Researcher: The target is an archaeal protein containing a PadR transcription regulator N-terminal domain: MVAEHPLANGISVRAFRTGFLKLAILQLVGARPMHGYAIMKEIERLTTSGWRPSPGSIYPTLQELVDSGLLSSRPEGRKQVYEITPLGERVLADALEHTRRGIVSLQKLLDYRPE

The starting antibody Fv, with heavy (HC) and light (LC) chains each numbered sequentially, is: VH: EVQLVESGGGLVQPGGSLRLSCAASGFTFSSYIMNWVRQAPGKGLEWVGEITILRLRYTTHYAESVKGRFTISRDDSKNSLYLQMNSLKTEDTAVYYCARFSFFGNSWLDDDEDGSPWGQGTTVTVSS VL: DIVMTQTPLSLSVTPGQPASISCKSSQSLSLKNVNFPLNWVLQKPGQSPQRLIYEISSRDSGVPDRFSGSGSGTDFTLKISRVEAEDVGVYYCMQMTNSYTFGQGTKLEIK

Folding the sequences together gives this model.
């Protein structure tokens, strides 16, 4: 069964949430090394709705960032500690400013009014 | 419009010093890591070094060929990037560019932003 | 440091014909299936360098679709499907992992 129209799949708040998760992880881990659970808790604290990403969403995202060379990980006891790499720092700085400019553009779009 | 304009190049003897400047406009300079790149006459591009942003504690990194002799600094209040070159060698003869490198395009539906701007360069000649 | 090696260093092409430039890194730029931070930069005669391609294969705004980038691991390629007179200049690959390193450049000329 077809669940949704193809255009609707590209227009969702969920797409923004995916990009937010990667950026939030880099921002938080860039401040200090962190375990995955600590990252989840800090994201919950930072969002106005108190959204906490699930383990099923955050750990695949963490692995993607490690595979991309933006984070490294090492074991500490039974947990993994994530740390930002020098490449990750450069990408984070660039991504933050790129995102700030994108927010300005999105705000203009949301405020669009016909003549 | 995004612009980077280098200045301060000139003729200098080996062992001498020179200070280059780069004036930035059209973007939030303090939010970007900045770079110096040089090009010797008839040769390719060579990265010289970078300076990070306040969030990253303004750390600097240099190519091995200039480490210990060159110092990069920035003044975010003046939108300016600097390269102090000491103990100059004839091998340092080049056009020096300031540049902002980016991992991303300008794809936020805003085509008037240069994602990776370069200046026009300033010429440094080191000869006896 | 990562060394970027370009081949050929010089290329002379009849207008309308394809061109291909190879870039090899001395070590892998990232793991597995992820795009490397590898850019292609063009310096036209008498001009400052300008970026053409970022993240291996993504064209900057205003870059014609006859330019394409590809590659993985240590091997990367820039292709021009139909060379035009305005394409003359020196092409550099550039890696952005630990520091920034350029290939030696490939000079493209029209026959």
């Amino acid at each position: 069964m077809v669940a949704e129209h193809p255009l609707a799949n590209g227009i969702s708040v969920r797409a923004f949430r995916t990009g937010f998760l990667k950026l939030a992880i880099l921002q938080l881990v860039g401040a200090r090394p962190m375990h995955g659970y600590a990252i989840m808790k800090e994201i919950e604290r930072l969002t106005t709705s108190g959204w906490r990403p699930s383990p099923g969403s955050i750990y695949p995202t963490l692995q993607e960032l490690v595979d991309s060379g933006l984070l490294s990980s090492r074991p500490e006891g039974r947990k993994q500690v994530y740390e930002i790499t020098p490449l990750g720092e450069r990408v984070l700085a660039d991504a933050l400013e790129h995102t700030r400019r994108g927010i300005v553009s999105l705000q203009k779009l949301l405020d669009y009014r016909p003549e | 419009e995004v612009q980077l304009v280098e200045s301060g190049g000139g003729l200098v003897q080996p062992g001498g010093s020179l200070r280059l400047s780069c004036a930035a406009s059209g973007f939030t300079f303090s939010s970007y890591i900045m770079n110096w790149v040089r090009q010797a006459p008839g040769k390719g591009l060579e990265w010289v070094g970078e300076i990070t942003i306040l969030r990253l504690r303004y750390t600097t990194h240099y190519a091995e060929s200039v480490k210990g002799r060159f110092t990069i600094s920035r003044d975010d209040s003046k939108n300016s990037l600097y390269l102090q070159m000491n103990s100059l060698k004839t091998e340092d003869t080049a056009v020096y560019y300031c540049a902002r490198f980016s991992f991303f395009g300008n794809s936020w539906l805003d085509d008037d932003e240069d994602g990776s701007p370069w200046g026009q360069g300033t010429t440094v000649t080191v000869s006896s | 440091d990562i060394v970027m090696t370009q081949t050929p260093l010089s290329l002379s092409v009849t207008p309308g014909q394809p061109a291909s430039i190879s870039c090899k890194s001395s070590q892998s730029l990232s793991l597995k299936n992820v795009n490397f931070p590898l850019n292609w930069v063009l310096q036209k005669p008498g001009q400052s360098p300008q970026r053409l391609i970022y993240e291996i294969s993504s064209r900057d705004s205003g870059v014609p679709d006859r330019f394409s980038g590809s590659g993985s691991g240590t091997d990367f390629t820039l292709k021009i499907s139909r060379v035009e007179a305005e394409d003359v200049g020196v092409y550099y690959c550039m890696q952005m992992t630990n520091s920034y390193t350029f290939g030696q450049g490939t000079k493209l000329e029209i026959k």

Modeller: Nothing here is measured; all structures and effects on binding are computed predictions.

Researcher: HC Leu56 in CDR-H2 rests against target Glu89. HC Phe103 in CDR-H3 covers target Leu87, Arg90 and Val91, and its backbone hydrogen-bonds to Asp94. Is HC L56R/F103V likely to hurt the interaction?

Modeller: Yes, predicted binding worsens, so the starting design remains the reference. The variant has no reliable placement on the target, and the two substitutions' effects cannot be separated.

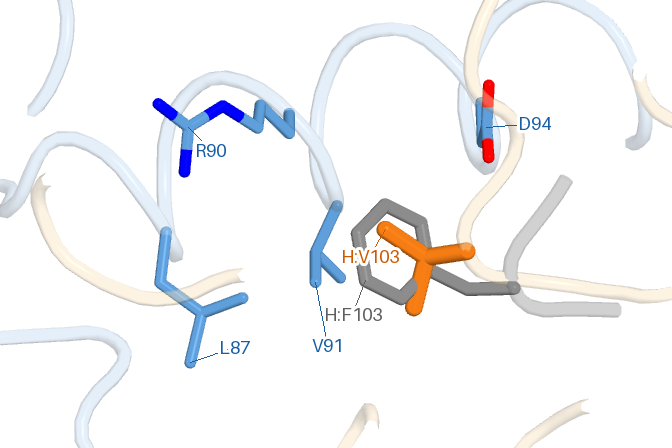
HC F103V beside target Leu87, Arg90, Val91 and Asp94, with the old side chain gray, the new one orange and target residues blue. The close-ups each come from a single predicted structure, whose polar contacts are dashed; a bond that most other predictions lack is treated as absent in the text.

Researcher: HC Ser102 in CDR-H3 hydrogen-bonds to target Asp94. Is the binder improved by HC S102H?

Modeller: It appears so in the predictions, and this becomes the reference. Histidine only grazes target Asp94 and His98, but HC Thr52 and Ile53 now meet target Glu89 and Ala93, respectively. That packing may outweigh HC Phe103 leaving target Val91 and HC Glu50 nearing the like-charged target Glu89.

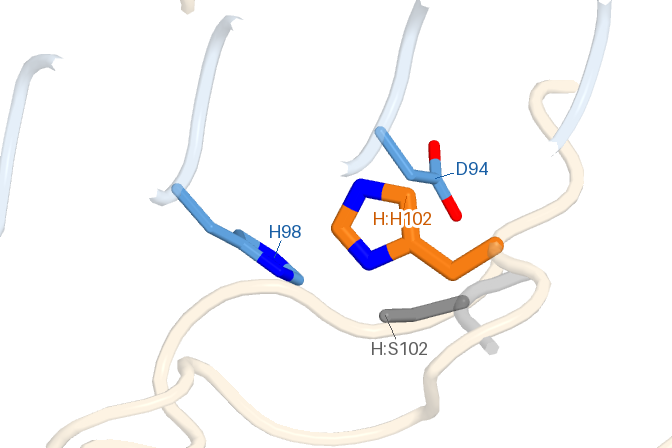
HC S102H with target Asp94 and His98.

Researcher: HC Ile33 in CDR-H1 lies against target Arg90 and Ala93, while LC Asn98 in CDR-L3 makes a backbone hydrogen bond to that arginine. Does the HC I33E/LC N98Y variant hold on more tightly?

Modeller: Seemingly not; its predicted grip loosens greatly, so the reference stays. No dependable pose emerges. Burying a charge in place of isoleucine could be costly, though the tyrosine may also contribute.

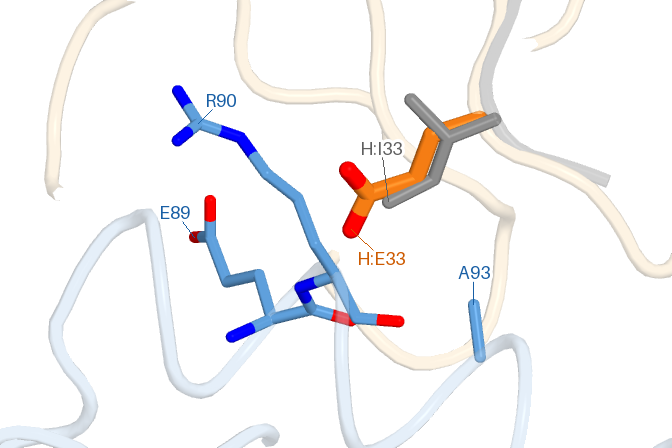
HC I33E, overlaid on the earlier pose, with target Glu89, Arg90 and Ala93.

Researcher: HC Arg55 in CDR-H2 hydrogen-bonds to target Gln27 and contacts Leu96; HC Phe103 still covers target Leu87 and Arg90. After HC R55A/F103V, does the antibody bind more or less avidly?

Modeller: More avidly, by prediction, and both enter the reference. Alanine skims target Ala31 and Leu96, while valine keeps the Arg90 packing and the backbone bond to Asp94. Contacts elsewhere with target Pro86, His98 and Arg101 are lost, so the contacts do not explain the gain, and neither substitution alone earns the credit.

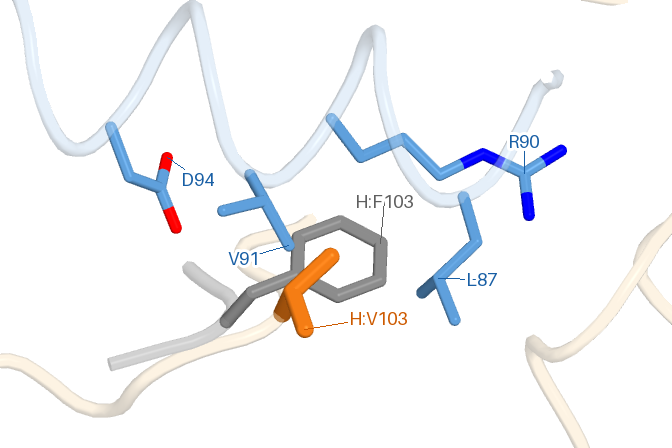
HC F103V with target Leu87, Arg90, Val91 and Asp94.

Researcher: HC Leu56 now nestles among target Gly30, Glu89 and Leu92, while LC Ser58 in CDR-L2 has no lasting contact. How would HC L56R/LC S58K change the interaction?

Modeller: It is predicted to weaken it greatly, and neither is kept. The pose is uncertain, but a long, charged arginine plausibly fits badly where leucine covers nonpolar surface.

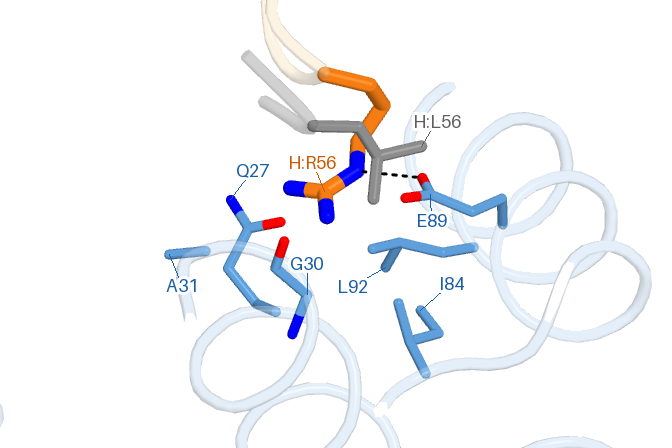
HC L56R with target Gly30, Glu89, Leu92 and their neighbours.

Researcher: LC Leu31 in CDR-L1 just brushes target Ser68. Is LC L31I likely to hurt?

Modeller: No, predicted binding stays about the same, and the reference stands. Isoleucine sits closer against target Ser68, while LC Met96 loses its backbone bond to target Arg90, perhaps an even trade.

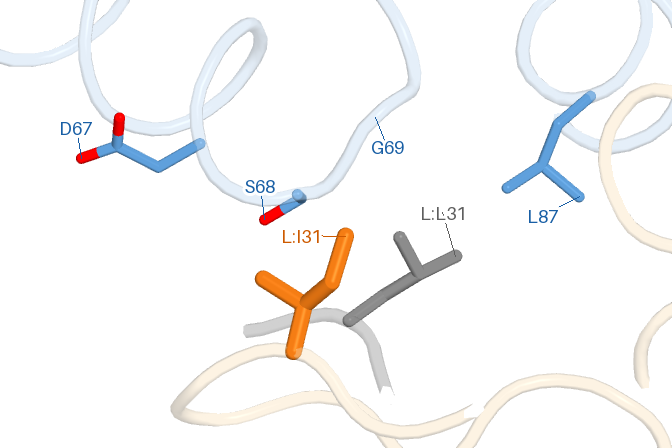
LC L31I with target Asp67, Ser68, Gly69 and Leu87.

Researcher: LC Val34, also in CDR-L1, leans on target Ser68. Does LC V34Q improve the binder?

Modeller: It appears not; modelled binding hardly changes, so valine stays. Glutamine makes the same contact, suggesting that this spot does not require a hydrophobic side chain.

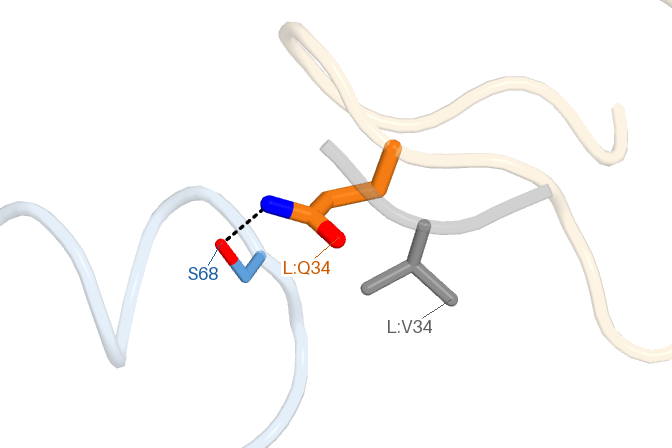
LC V34Q with target Ser68.

Researcher: HC L56Q alone replaces the leucine lying on target Gly30, Glu89 and Leu92. Does this variant hold on more tightly?

Modeller: Seemingly not; its computed grip loosens, and leucine stays. Glutamine touches target Glu89 and hydrogen-bonds to its backbone, but gives up Gly30 and Leu92. Nonpolar packing here seems worth more than that bond and the contacts gained elsewhere with target Pro86 and Arg101.

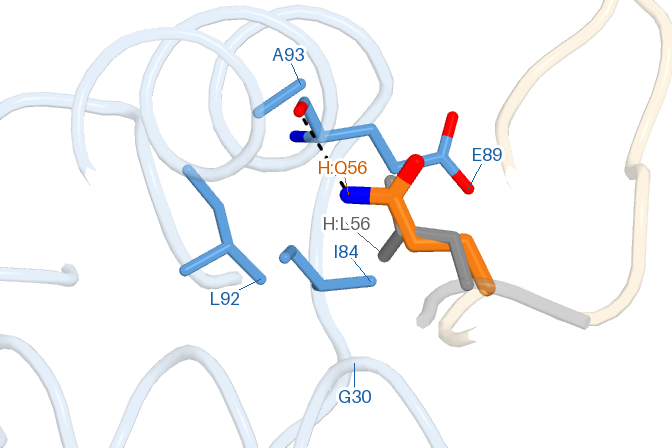
HC L56Q with target Gly30, Ile84, Glu89, Leu92 and Ala93.

Researcher: HC Ser31 in CDR-H1 hydrogen-bonds to target Glu97 and Arg100, and LC Met96 in CDR-L3 has a backbone bond to target Arg90. After HC S31N/LC M96L, is binding more or less avid?

Modeller: Apparently neither, by prediction, so the reference holds. Asparagine preserves both bonds and rests on target Arg100, while leucine only skims Leu87 and Arg90. HC Asp114 gains a salt bridge to target Arg101, so gains and losses may cancel.

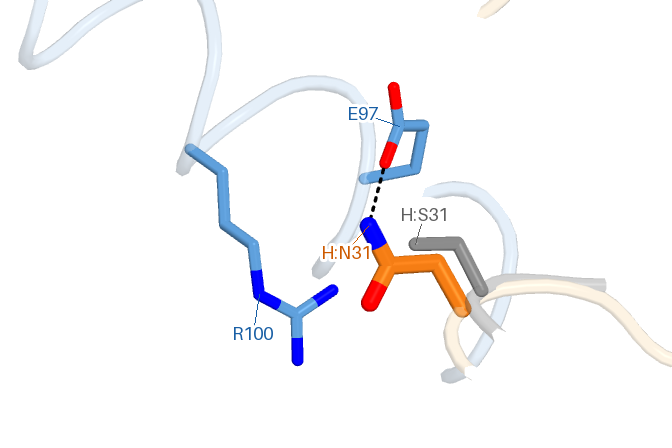
HC S31N with target Glu97 and Arg100.

Researcher: HC Phe101 in CDR-H3 has no persistent contact, unlike HC Leu56 on target Gly30, Glu89 and Leu92. How would HC L56R/F101P change the interaction?

Modeller: It would sharply weaken predicted binding, and both are dropped. No trustworthy pose results. Losing the leucine is again a suspect, though proline could also distort CDR-H3.

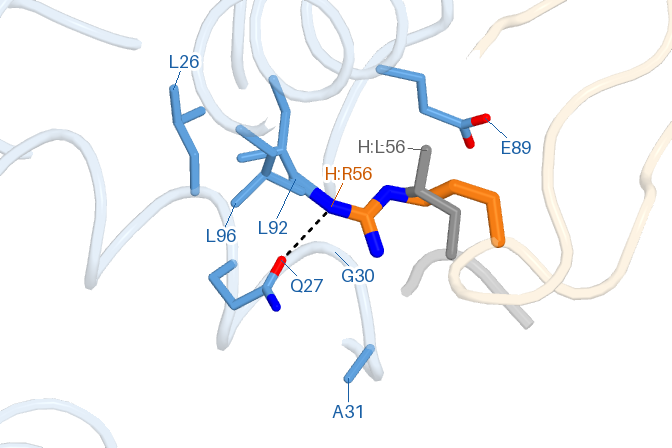
HC L56R with target Gln27, Gly30, Glu89, Leu92 and nearby residues.

Researcher: LC Asn98 has its backbone bond to target Arg90. Is LC N98S likely to hurt?

Modeller: No, the modelled interaction stays much the same, and the reference is unchanged. Serine makes the same bond, probably because a main-chain contact depends little on which small polar side chain is attached.

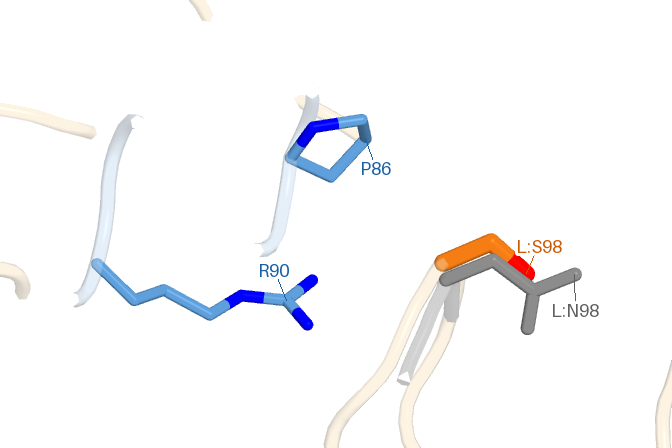
LC N98S with target Pro86 and Arg90.

Researcher: HC Leu109 in CDR-H3 lightly touches target His98 and Arg101. Is the binder improved by HC L109I?

Modeller: It appears not; predicted binding is similar, so leucine remains. Isoleucine settles against target Arg101, apparently too small a difference to matter.

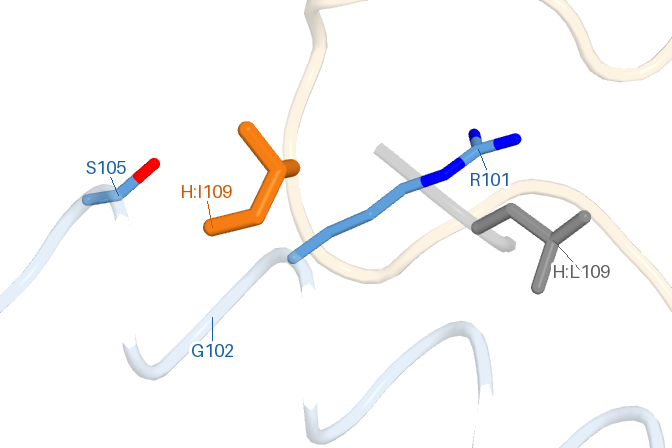
HC L109I with target Arg101, Gly102 and Ser105, the old binder overlaid on the new pose.

Researcher: LC Tyr100 in CDR-L3 lies against target Arg90 and hydrogen-bonds to it. Does the LC Y100I variant hold on more tightly?

Modeller: Seemingly yes; its predicted grip tightens, making it the reference. Isoleucine keeps the packing without the hydrogen bond. LC Met96 also loses its bond to target Arg90, while HC Ile33 gains contact with target Glu89. A smaller hydrophobic side chain may let the loops settle better around the arginine.

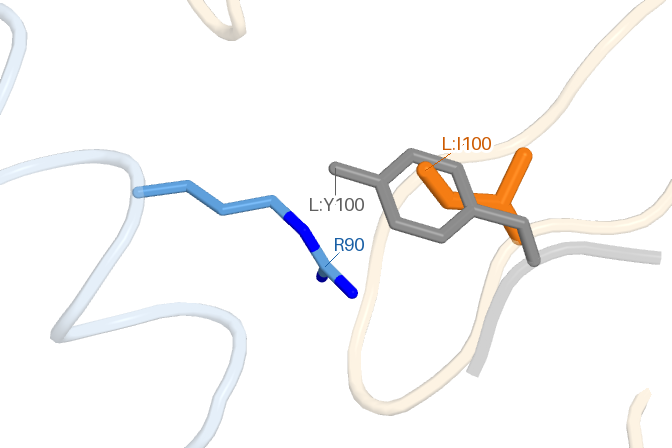
LC Y100I with target Arg90.

Researcher: HC Tyr32 in CDR-H1 contacts target Glu97 and hydrogen-bonds to Arg101; HC Asn106 in CDR-H3 grazes target His98. After HC Y32H/N106F, is binding more or less avid?

Modeller: Apparently neither; computed binding looks unchanged, and the pair is not kept. Phenylalanine spreads over target Asp94, Glu97, His98 and Arg101, while histidine keeps the Glu97 contact but lacks the Arg101 bond. The effects may offset each other.

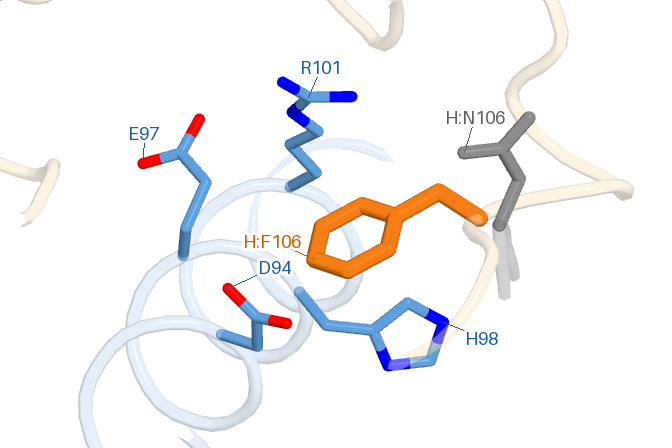
HC N106F with target Asp94, Glu97, His98 and Arg101.

Researcher: HC Gly115 in CDR-H3 makes no stable contact, and LC Ser99 in CDR-L3 scarcely reaches target Arg90. How would HC G115Y/LC S99R change the interaction?

Modeller: It is expected to strengthen it, and both join the reference. Tyrosine hydrogen-bonds to target His98, whereas the new arginine finds no regular partner. HC His102 now presses on target Asp94, and LC Met96 and Asn98 replace LC Thr97 in backbone bonding to target Arg90. The tyrosine's bond is a plausible cause, but its effect is not isolated.

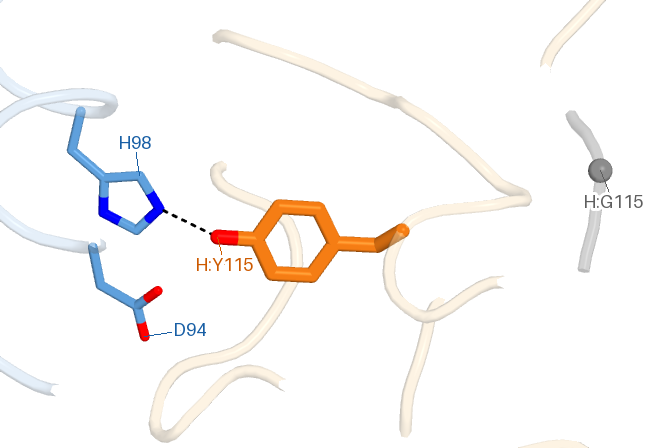
HC G115Y with target Asp94 and His98, the old binder overlaid on the new pose.

Researcher: LC Met96 has that bond to target Arg90, and HC Leu56 still covers target Gly30, Glu89 and Leu92. Is HC L56S/LC M96D likely to hurt?

Modeller: Yes, predicted binding falls steeply, so the reference stands. Serine hardly reaches the leucine's partners, while aspartate keeps the backbone bond. Lost packing is a likely cause, and the added charge may carry its own cost.

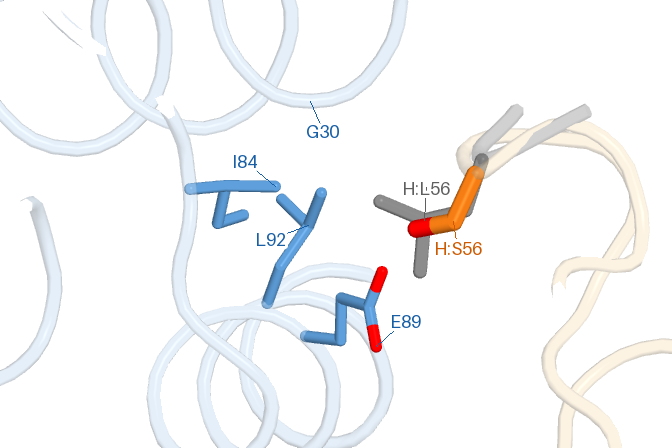
HC L56S with target Gly30, Ile84, Glu89 and Leu92.

Researcher: HC Ser31 now only brushes target Ala93, Glu97 and Arg100, and HC Ile53 in CDR-H2 rests on target Ala93. Is the binder improved by HC S31N/I53L?

Modeller: It appears not; predicted binding is about level, and neither is adopted. Leucine preserves the contact with target Ala93. Asparagine hydrogen-bonds to target Glu97, perhaps gaining little over bonding to water.

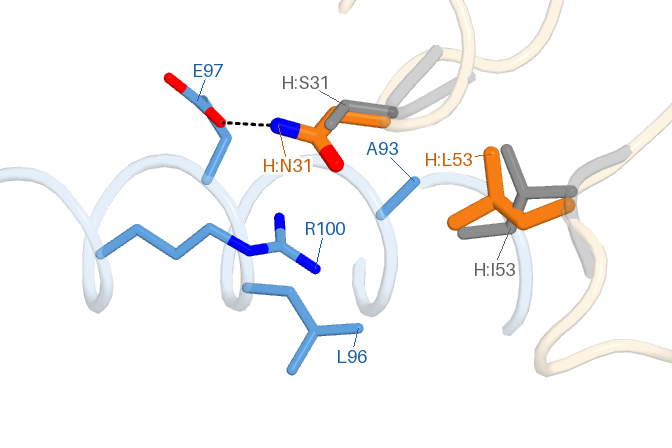
HC S31N/I53L with target Ala93, Leu96, Glu97 and Arg100.

Researcher: Which design is best overall?

Modeller: The one carrying HC R55A/S102H/F103V/G115Y and LC S99R/Y100I. It has a confidently modelled interface and is predicted to bind far better than the start: VH: EVQLVESGGGLVQPGGSLRLSCAASGFTFSSYIMNWVRQAPGKGLEWVGEITILALRYTTHYAESVKGRFTISRDDSKNSLYLQMNSLKTEDTAVYYCARFHVFGNSWLDDDEDYSPWGQGTTVTVSS VL: DIVMTQTPLSLSVTPGQPASISCKSSQSLSLKNVNFPLNWVLQKPGQSPQRLIYEISSRDSGVPDRFSGSGSGTDFTLKISRVEAEDVGVYYCMQMTNRITFGQGTKLEIK

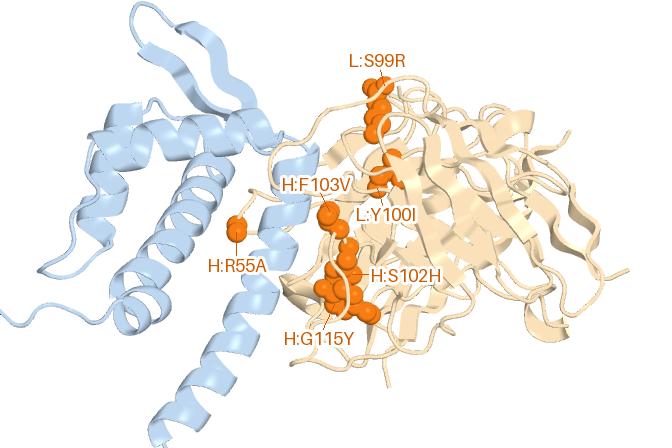
The final complex, with the target pale blue, the binder pale orange and side chains that differ from the start as orange spheres.

Researcher: What does this target want from a binder?

Modeller: The predictions favor covering the target helix from Pro86 to Arg101. Target Arg90 takes a salt bridge from HC Glu50, backbone bonds from CDR-L3, and compact hydrophobic packing from HC Ile33, HC Val103 and LC Ile100. Target Asp94 pairs with HC His102 and the backbone of HC Val103 and Phe104. Farther along, polar partners fit: HC Tyr32 for target Glu97 and Arg101, HC Tyr115 for target His98, and HC Asp110 for target Arg101.

Single substitutions give the clearest support for histidine at HC 102, isoleucine at LC 100 and leucine at HC 56. The predictions favor avoiding polar or charged replacements for that leucine, since every variant carrying one fares worse. Charge at HC 33 or LC 96 and proline at HC 101 are also suspect, though they appear only in paired trials. LC 31, LC 34, HC 31 and HC 109 tolerate the changes tried without benefit. An extra hydrogen bond does not reliably improve predicted binding, especially when it costs hydrophobic packing.